Substitutions in a minibinder against catechol 2,3-dioxygenase

Target, a bacterial catechol 2,3-dioxygenase: MKKSFIKKIDHLVLTTSDCNRFLDFYEKLGFIIKKEIHRAEMFAGDFKINVHYLGNELQPHALNVQVGSGDLCFEISGDLMEFKEFIEKQGIVVEEGIVCRHGVVGEMYSIYLRDPEGNLLEFSSYDIEKNIHY

Starting binder, 75 residues: SRERIRELREIIRQYRELIRRLEARAAAGEEEMVIDMPGRKTILKVNLQNPEDVEGAREILEDQIAKLKEELAAQ

Here is the predicted structure of the unmutated complex.
Amino acid sequence: MKKSFIKKIDHLVLTTSDCNRFLDFYEKLGFIIKKEIHRAEMFAGDFKINVHYLGNELQPHALNVQVGSGDLCFEISGDLMEFKEFIEKQGIVVEEGIVCRHGVVGEMYSIYLRDPEGNLLEFSSYDIEKNIHY
Amino acid sequence: SRERIRELREIIRQYRELIRRLEARAAAGEEEMVIDMPGRKTILKVNLQNPEDVEGAREILEDQIAKLKEELAAQ
């Protein structure tokens, strides 16, 4: 039996003022988009991100909703350099990386980029052997 | 290329059919429609009982056609 009742983050919420641009961007990162007129969901791996439209947020929502205040780290499956090249070919600018960071498991290597709202997105790999050439 | 032109025209045709189906199913009084958007990793779910949602969905599909027509013209 686990010591904590909290198992994992099931999902997060991000808010956008331009849903078409926002969802197009996350589709390029590899998310599967489920869109409705007034909300959306973005799926990757075994989690999702719920998307609220600024000014039309579903209740209940965060008390102080702001676009661009997200700062998230995603662990990738596969090679970080291949992922970096994949998104760069689609015109996404990598702001920083590859650099060494510390995650929940230990040392990891990361790249950083911004989504259309200016949220900071980190993508990381714990596979040190593939990332030692910095 | 000529293959890309044929592909774009086929995708545009699919979007036009989806608009026709959207309007027909809304007129038939159906409750919802799920659209797997051609050429995208996007599923659009429409509440057909809400006229604003039907109009919003039509606009989304027409915007896709407009984007595809721009790409077609650039070929």
């Amino acid at each position: 039996m686990k010591k904590s009742f909290i198992k994992k983050i099931d999902h997060l919420v991000l808010t956008t003022s331009d849903c078409n641009r926002f969802l197009d961007f996350y589709e390029k990162l590899g998310f599967i988009i489920k869109k409705e007129i007034h909300r959306a969901e973005m799926f990757a791996g075994d989690f999702k991100i719920n998307v609220h439209y600024l000014g039309n947020e579903l209740q209940p929502h965060a008390l102080n909703v702001q676009v661009g205040s997200g700062d998230l780290c995603f662990e990738i499956s596969g090679d970080l350099m291949e992922f970096k090249e994949f998104i760069e070919k689609q015109g996404i600018v990598v702001e920083e990386g590859i650099v060494c960071r510390h995650g929940v498991v230990g040392e990891m290597y990361s790249i950083y980029l911004r989504d259309p709202e200016g949220n900071l997105l980190e993508f990381s790999s714990y596979d040190i052997e593939k990332n030692i050439h910095y | 290329s000529r293959e890309r032109i044929r592909e774009l025209r086929e995708i545009i045709r699919q979007y036009r059919e989806l608009i026709r189906r959207l309007e027909a199913r809304a007129a038939a009084g159906e409750e919802e429609m799920v659209i797997d958007m051609p050429g995208r990793k996007t599923i659009l779910k429409v509440n057909l009982q809400n006229p604003e949602d039907v109009e919003g969905a039509r606009e989304i599909l027409e915007d896709q056609i407009a984007k595809l027509k721009e790409e077609l013209a650039a070929q």

The site ran from the target's helical Asn20, Asp24 and Glu27, through a strand spanning Ile32 to Lys35, to a loop bearing Glu36, Ile37 and His38. Binder residues 41 to 45 paired with that strand through backbone hydrogen bonds, flanked by Arg40 and the binder's second helix. Below, residues numbered up to 38 are the target's, and those from 40 onward are the binder's. All structures and binding outcomes here were computed, not measured.

Step 1. Lys41→Glu was paired with Ala57→Leu. The loop lysine had lain against the target's Glu27 and Ile32, while the helical alanine grazed Ile37. The pair left the binder far weaker in the prediction. No reliable complex emerged, so repulsion from Glu27 and crowding near Ile37 were only possibilities.

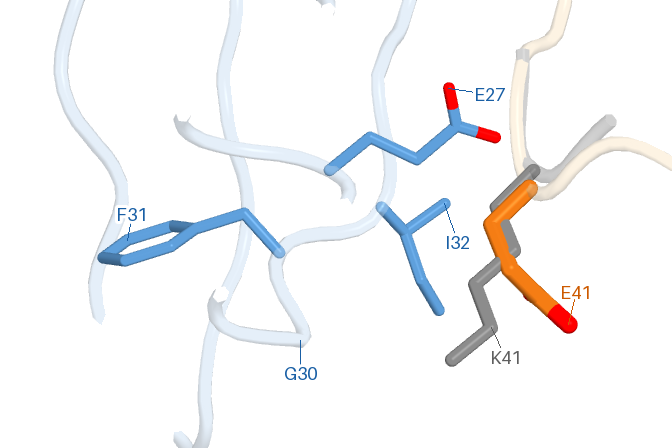
Lys41→Glu near target Glu27 and Ile32, with the old side chain gray, the new one orange and target residues blue. These views use one predicted model apiece and draw its polar contacts as dashes; only those that persist from model to model count as bonds in the text.

Step 2. Lys45→Arg changed a strand residue that rested on the target's Glu36. Predicted affinity stood about level with that of the starting design, which was retained. Arginine added a salt bridge to Glu36, but Ile43 lost contact with Lys34, perhaps offsetting it.

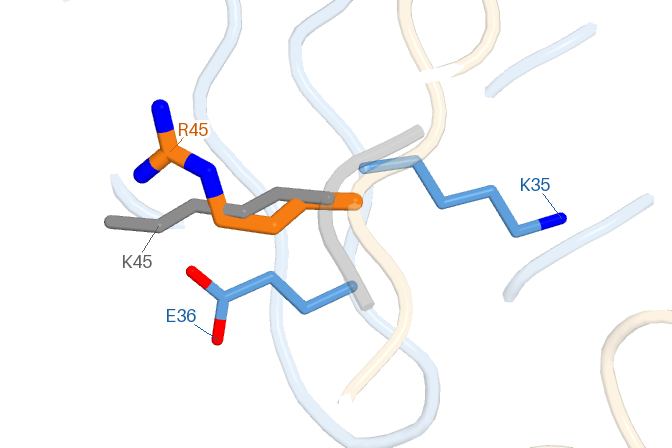
Lys45→Arg beside target Lys35 and Glu36.

Step 3. Asp53→Glu and Ala57→Met altered the helix facing the target's Ile37. Both old residues touched it, the alanine only lightly, and Asp53 also hydrogen-bonded to His38. Modelled binding suffered. Methionine reached Glu36 and Ile37, but glutamate lost the His38 bond, a possible cost.

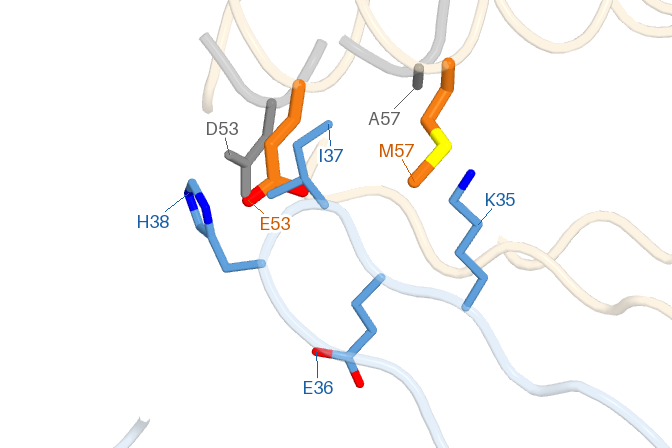
Asp53→Glu and Ala57→Met near target Glu36, Ile37 and His38.

Step 4. Lys41→Ala and Leu44→Asp replaced side chains lying against the target's Glu27 and Ile32, and against Lys35, respectively. Compared with the starting design, the prediction was far worse. The binder found no dependable placement. Lost nonpolar contact, or aspartate's poor fit in strands, may have contributed.

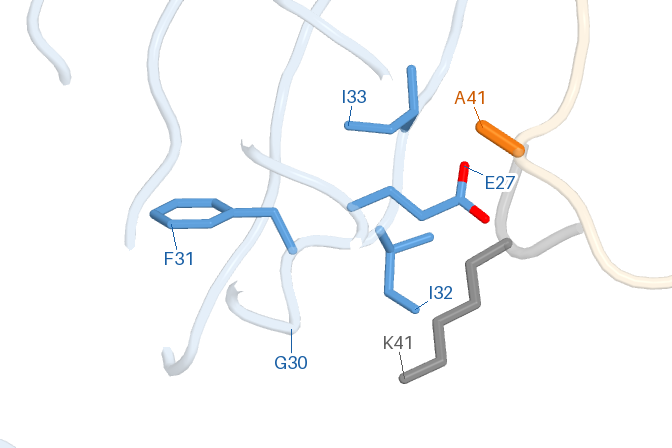
Lys41→Ala laid onto the earlier design's pose, near target Glu27, Ile32 and Ile33.

Step 5. Thr42→Ile came with Ile60→Asp. The strand threonine had hydrogen-bonded to the target's Glu27 and touched Ile33, and the helical isoleucine had leaned on Lys35. The variant was predicted to gain affinity, and both substitutions were carried forward. Ile42 nestled against Glu27 and Ile33, and Asp60 formed a salt bridge with Lys35. Elsewhere, Glu52 met Ile37 and Asp53 lost its His38 bond. Better nonpolar packing and the new charge pair were both plausible causes.

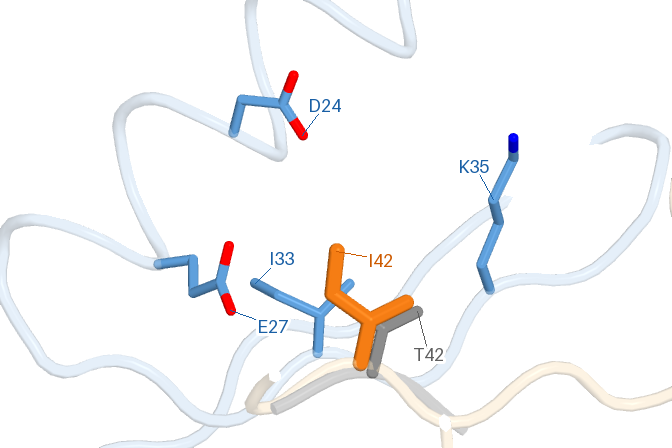
Thr42→Ile near target Glu27 and Ile33.

Step 6. Arg40→Met replaced the loop residue that formed salt bridges with the target's Asp24 and Glu27. It left a weaker predicted binder. Methionine hardly reached either acid, suggesting that this patch needed a positive partner.

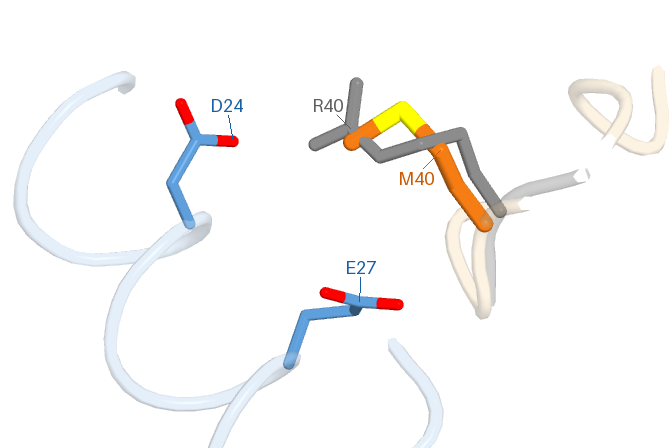
Arg40→Met opposite target Asp24 and Glu27.

Step 7. Lys41→Arg and Lys45→Ile replaced lysines resting on the target's Glu27 and Glu36, respectively. Computed affinity stood above that of the best design so far, and both were kept. Arg41 extended its contacts to Gly30 and Ile32 and hydrogen-bonded to the backbone of Gly30 and Phe31. Ile45 preserved the lysine's contacts, while Glu52 left Ile37. Arginine's reach and isoleucine's preference for strands could each have helped.

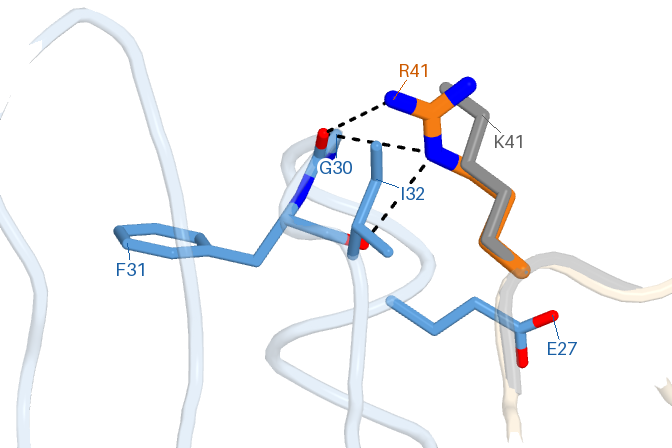
Lys41→Arg near target Glu27, Gly30, Phe31 and Ile32.

Step 8. Glu70→Ala changed a helix residue with no lasting target contact. Predicted binding was essentially unaffected, and the substitution was not kept. Alanine made no steady contact either, consistent with a position outside the interface.

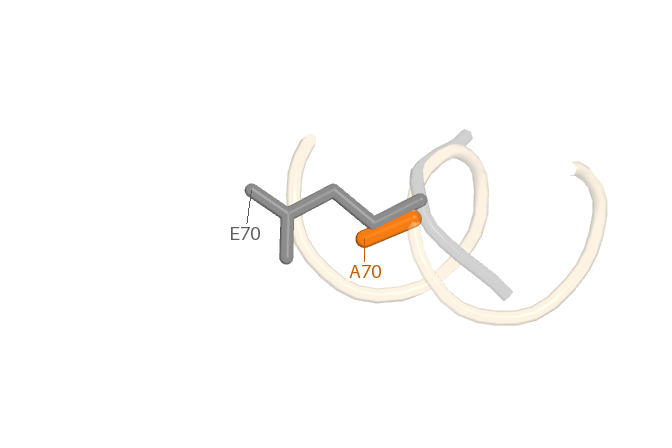
Glu70→Ala, with no target residue close enough to draw.

Step 9. Arg41→Glu and Ile42→Met changed the arginine bonded to the target's Gly30 and Phe31 and the isoleucine touching Glu27 and Ile33. Against the best design so far, the prediction was worse. Glu41 lost those bonds and put negative charge near Glu27, while Met42 touched only Ile33. Either could have outweighed Glu52's return to Ile37.

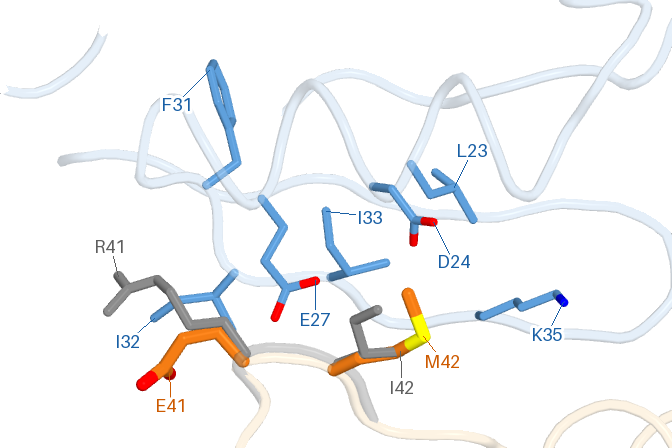
Arg41→Glu and Ile42→Met near target Glu27, Phe31, Ile32 and Ile33.

Step 10. Arg41→Asn and Ile42→Thr revisited the same pair, which covered the target's Glu27 and Gly30 through Ile33. The variant was expected to lose affinity. Threonine regained its Glu27 hydrogen bond, but asparagine missed Gly30, Phe31 and Ile32. The smaller side chains probably covered too little of this surface.

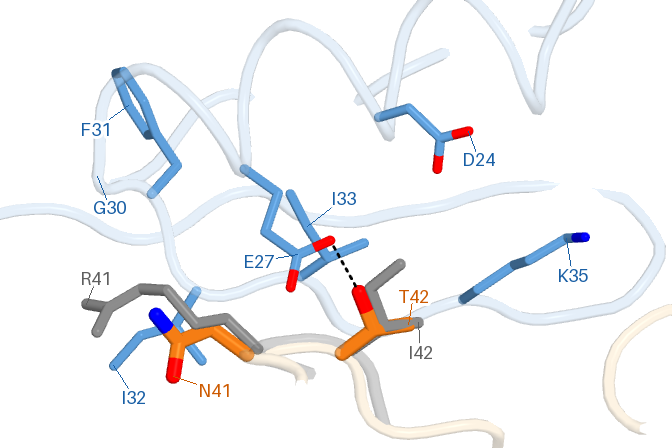
Arg41→Asn and Ile42→Thr near target Glu27, Gly30, Ile32 and Ile33.

Step 11. Asp53→Glu, alone this time, lengthened a side chain resting on the target's Ile37. It left the binder weaker in the model. Glutamate still touched Ile37, and the distant Arg40 lost its packing against Glu27. A longer acid may have fitted poorly, though the local contacts did not show why.

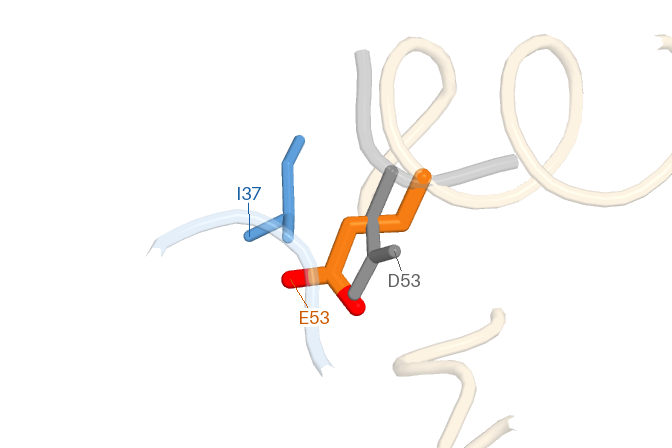
Asp53→Glu beside target Ile37.

Step 12. Leu44→Tyr and Asp53→Glu changed residues lying against the target's Lys35 and Ile37, respectively. Predicted affinity stood below that of the best design so far. Both contacts survived, but others shifted: Arg41 left Ile32, Ile43 left Lys34, Ile45 moved from Glu36 to Lys34, and Asp60 bonded to Asn20. Since Glu53 alone had been unfavorable, tyrosine's share was unclear.

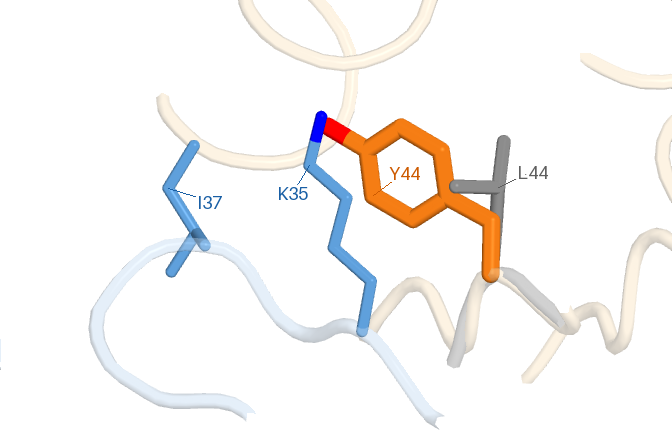
Leu44→Tyr near target Lys35 and Ile37.

Step 13. Arg41→Gln accompanied Ile43→Phe. The arginine had spanned the target's Glu27, Gly30, Phe31 and Ile32, and the isoleucine's side chain had touched Lys34. Modelled binding was about unchanged, and neither was adopted. Glutamine kept the Phe31 bond but lost the Gly30 bond and arginine's packing. Phenylalanine covered Ile32 as well as Lys34, possibly compensating.

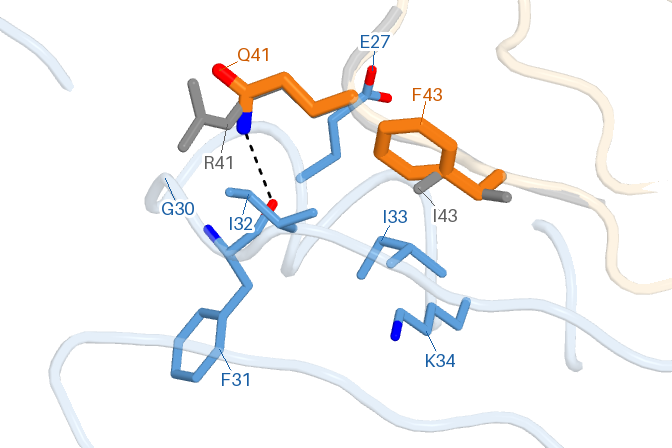
Arg41→Gln and Ile43→Phe near target Phe31, Ile32 and Lys34.

Step 14. Arg40→His and Arg41→Ser replaced both loop arginines, one paired with the target's Asp24 and Glu27, the other bonded to Gly30 and Phe31. The prediction came out worse than for the best design so far. Histidine hydrogen-bonded to Glu27 but made no salt bridge, and serine fell short of Gly30 and Phe31. Lost charge and reach were the likely reasons.

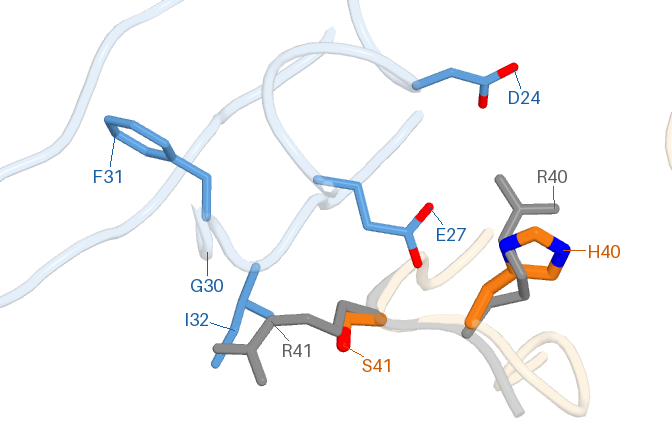
Arg40→His and Arg41→Ser near target Asp24, Glu27, Gly30 and Phe31.

Step 15. Arg40→Met and Arg41→Lys again changed the arginines engaging the target's acid pair and its Gly30–Phe31 loop. The variant was predicted to lose a great deal of affinity. Methionine only brushed the acids, and lysine missed Gly30 and Phe31, although Glu52 gained contact with Ile37 and Asp60 with Asn20. The drop exceeded that in step 6, hinting that charge alone could not replace Arg41, though the parent designs differed.

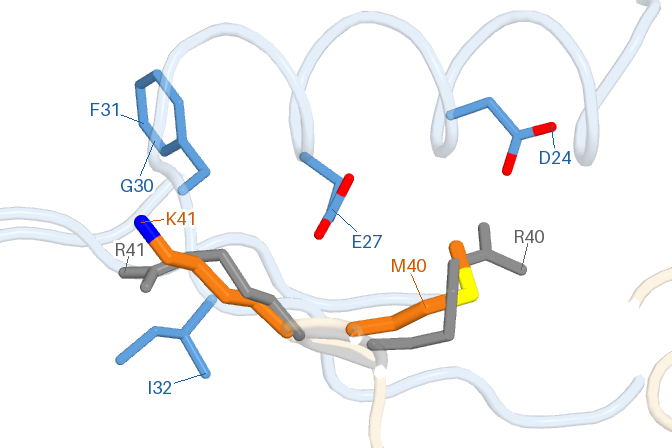
Arg40→Met and Arg41→Lys near target Asp24, Glu27, Gly30 and Phe31.

Step 16. Asp53→Ser changed the helix residue resting on the target's Ile37. It left a stronger predicted binder and was carried forward. Serine kept that contact, while neighboring Glu52 settled against Ile37 and hydrogen-bonded to His38. A small, neutral residue may have given Glu52 room or relieved repulsion between adjacent acids, which also fitted the poor showing of Glu53.

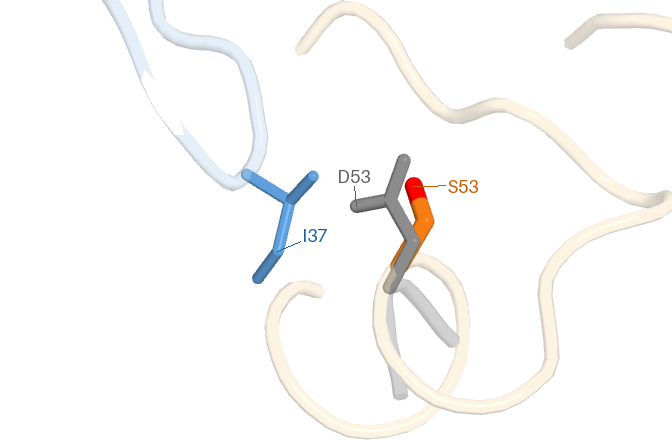
Asp53→Ser beside target Ile37.

Step 17. Glu52→Gln and Asp60→Gln neutralized two helix acids, the first engaging the target's Ile37 and His38, the second paired with Lys35. Computed affinity stood far below that of the best design so far. Gln52 lost His38 and only skimmed Ile37, and Gln60 offered Lys35 a hydrogen bond in place of a salt bridge. At least one of the charges probably mattered.

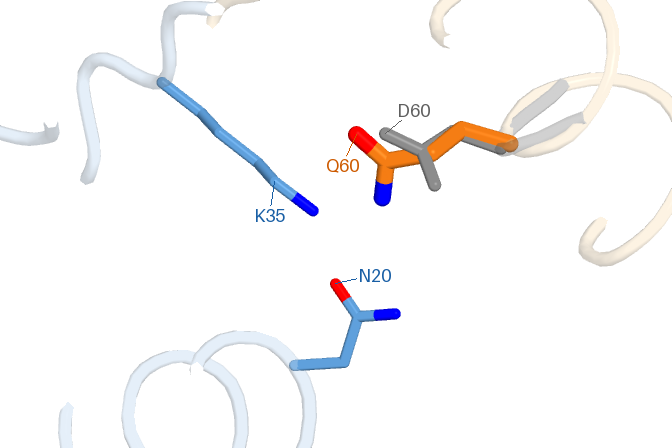
Asp60→Gln near target Asn20 and Lys35.

The best design overall came from step 16 and carried Lys41→Arg, Thr42→Ile, Lys45→Ile, Asp53→Ser and Ile60→Asp. It was predicted to bind far better than the starting design, with a confidently modelled interface.

Final binder: SRERIRELREIIRQYRELIRRLEARAAAGEEEMVIDMPGRRIILIVNLQNPESVEGAREDLEDQIAKLKEELAAQ

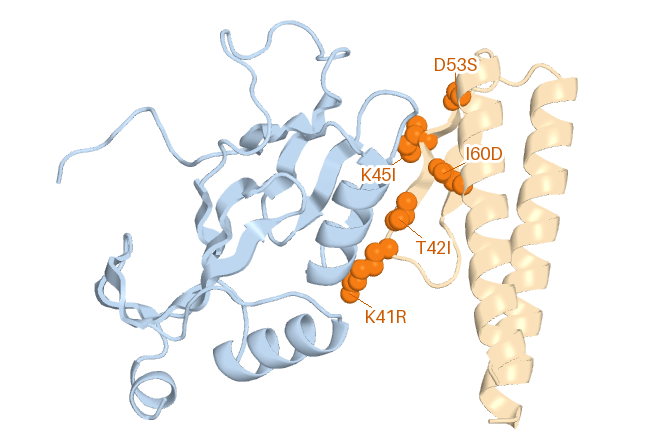
The final complex, with the target pale blue, the binder pale orange and side chains that differ from the start as orange spheres.

The predictions favored a binder that paired its backbone with the target's Ile33 and Lys35 and carried nonpolar side chains at 42 to 45. They favored arginine at 40, facing Asp24 and Glu27, and a long hydrogen-bond donor at 41, reaching the Gly30–Phe31 backbone. Arginine served there, and glutamine was tolerated alongside Phe43. On the helix, they favored acids at 52 and 60, facing His38 and Lys35, and a small, neutral residue at 53 beside Ile37. Only the preferences at 40 and 53 were shown by single substitutions, and the rest were inferred from paired changes and contacts.

The predictions argued against losing the positive charge at 40, placing glutamate at 53, or neutralizing 52 and 60 together. Every variant with a short or acidic residue at 41 also fared worse, though each carried a second substitution. Neither a salt bridge from 45 to the target's Glu36 nor alanine at 70 brought a predicted gain.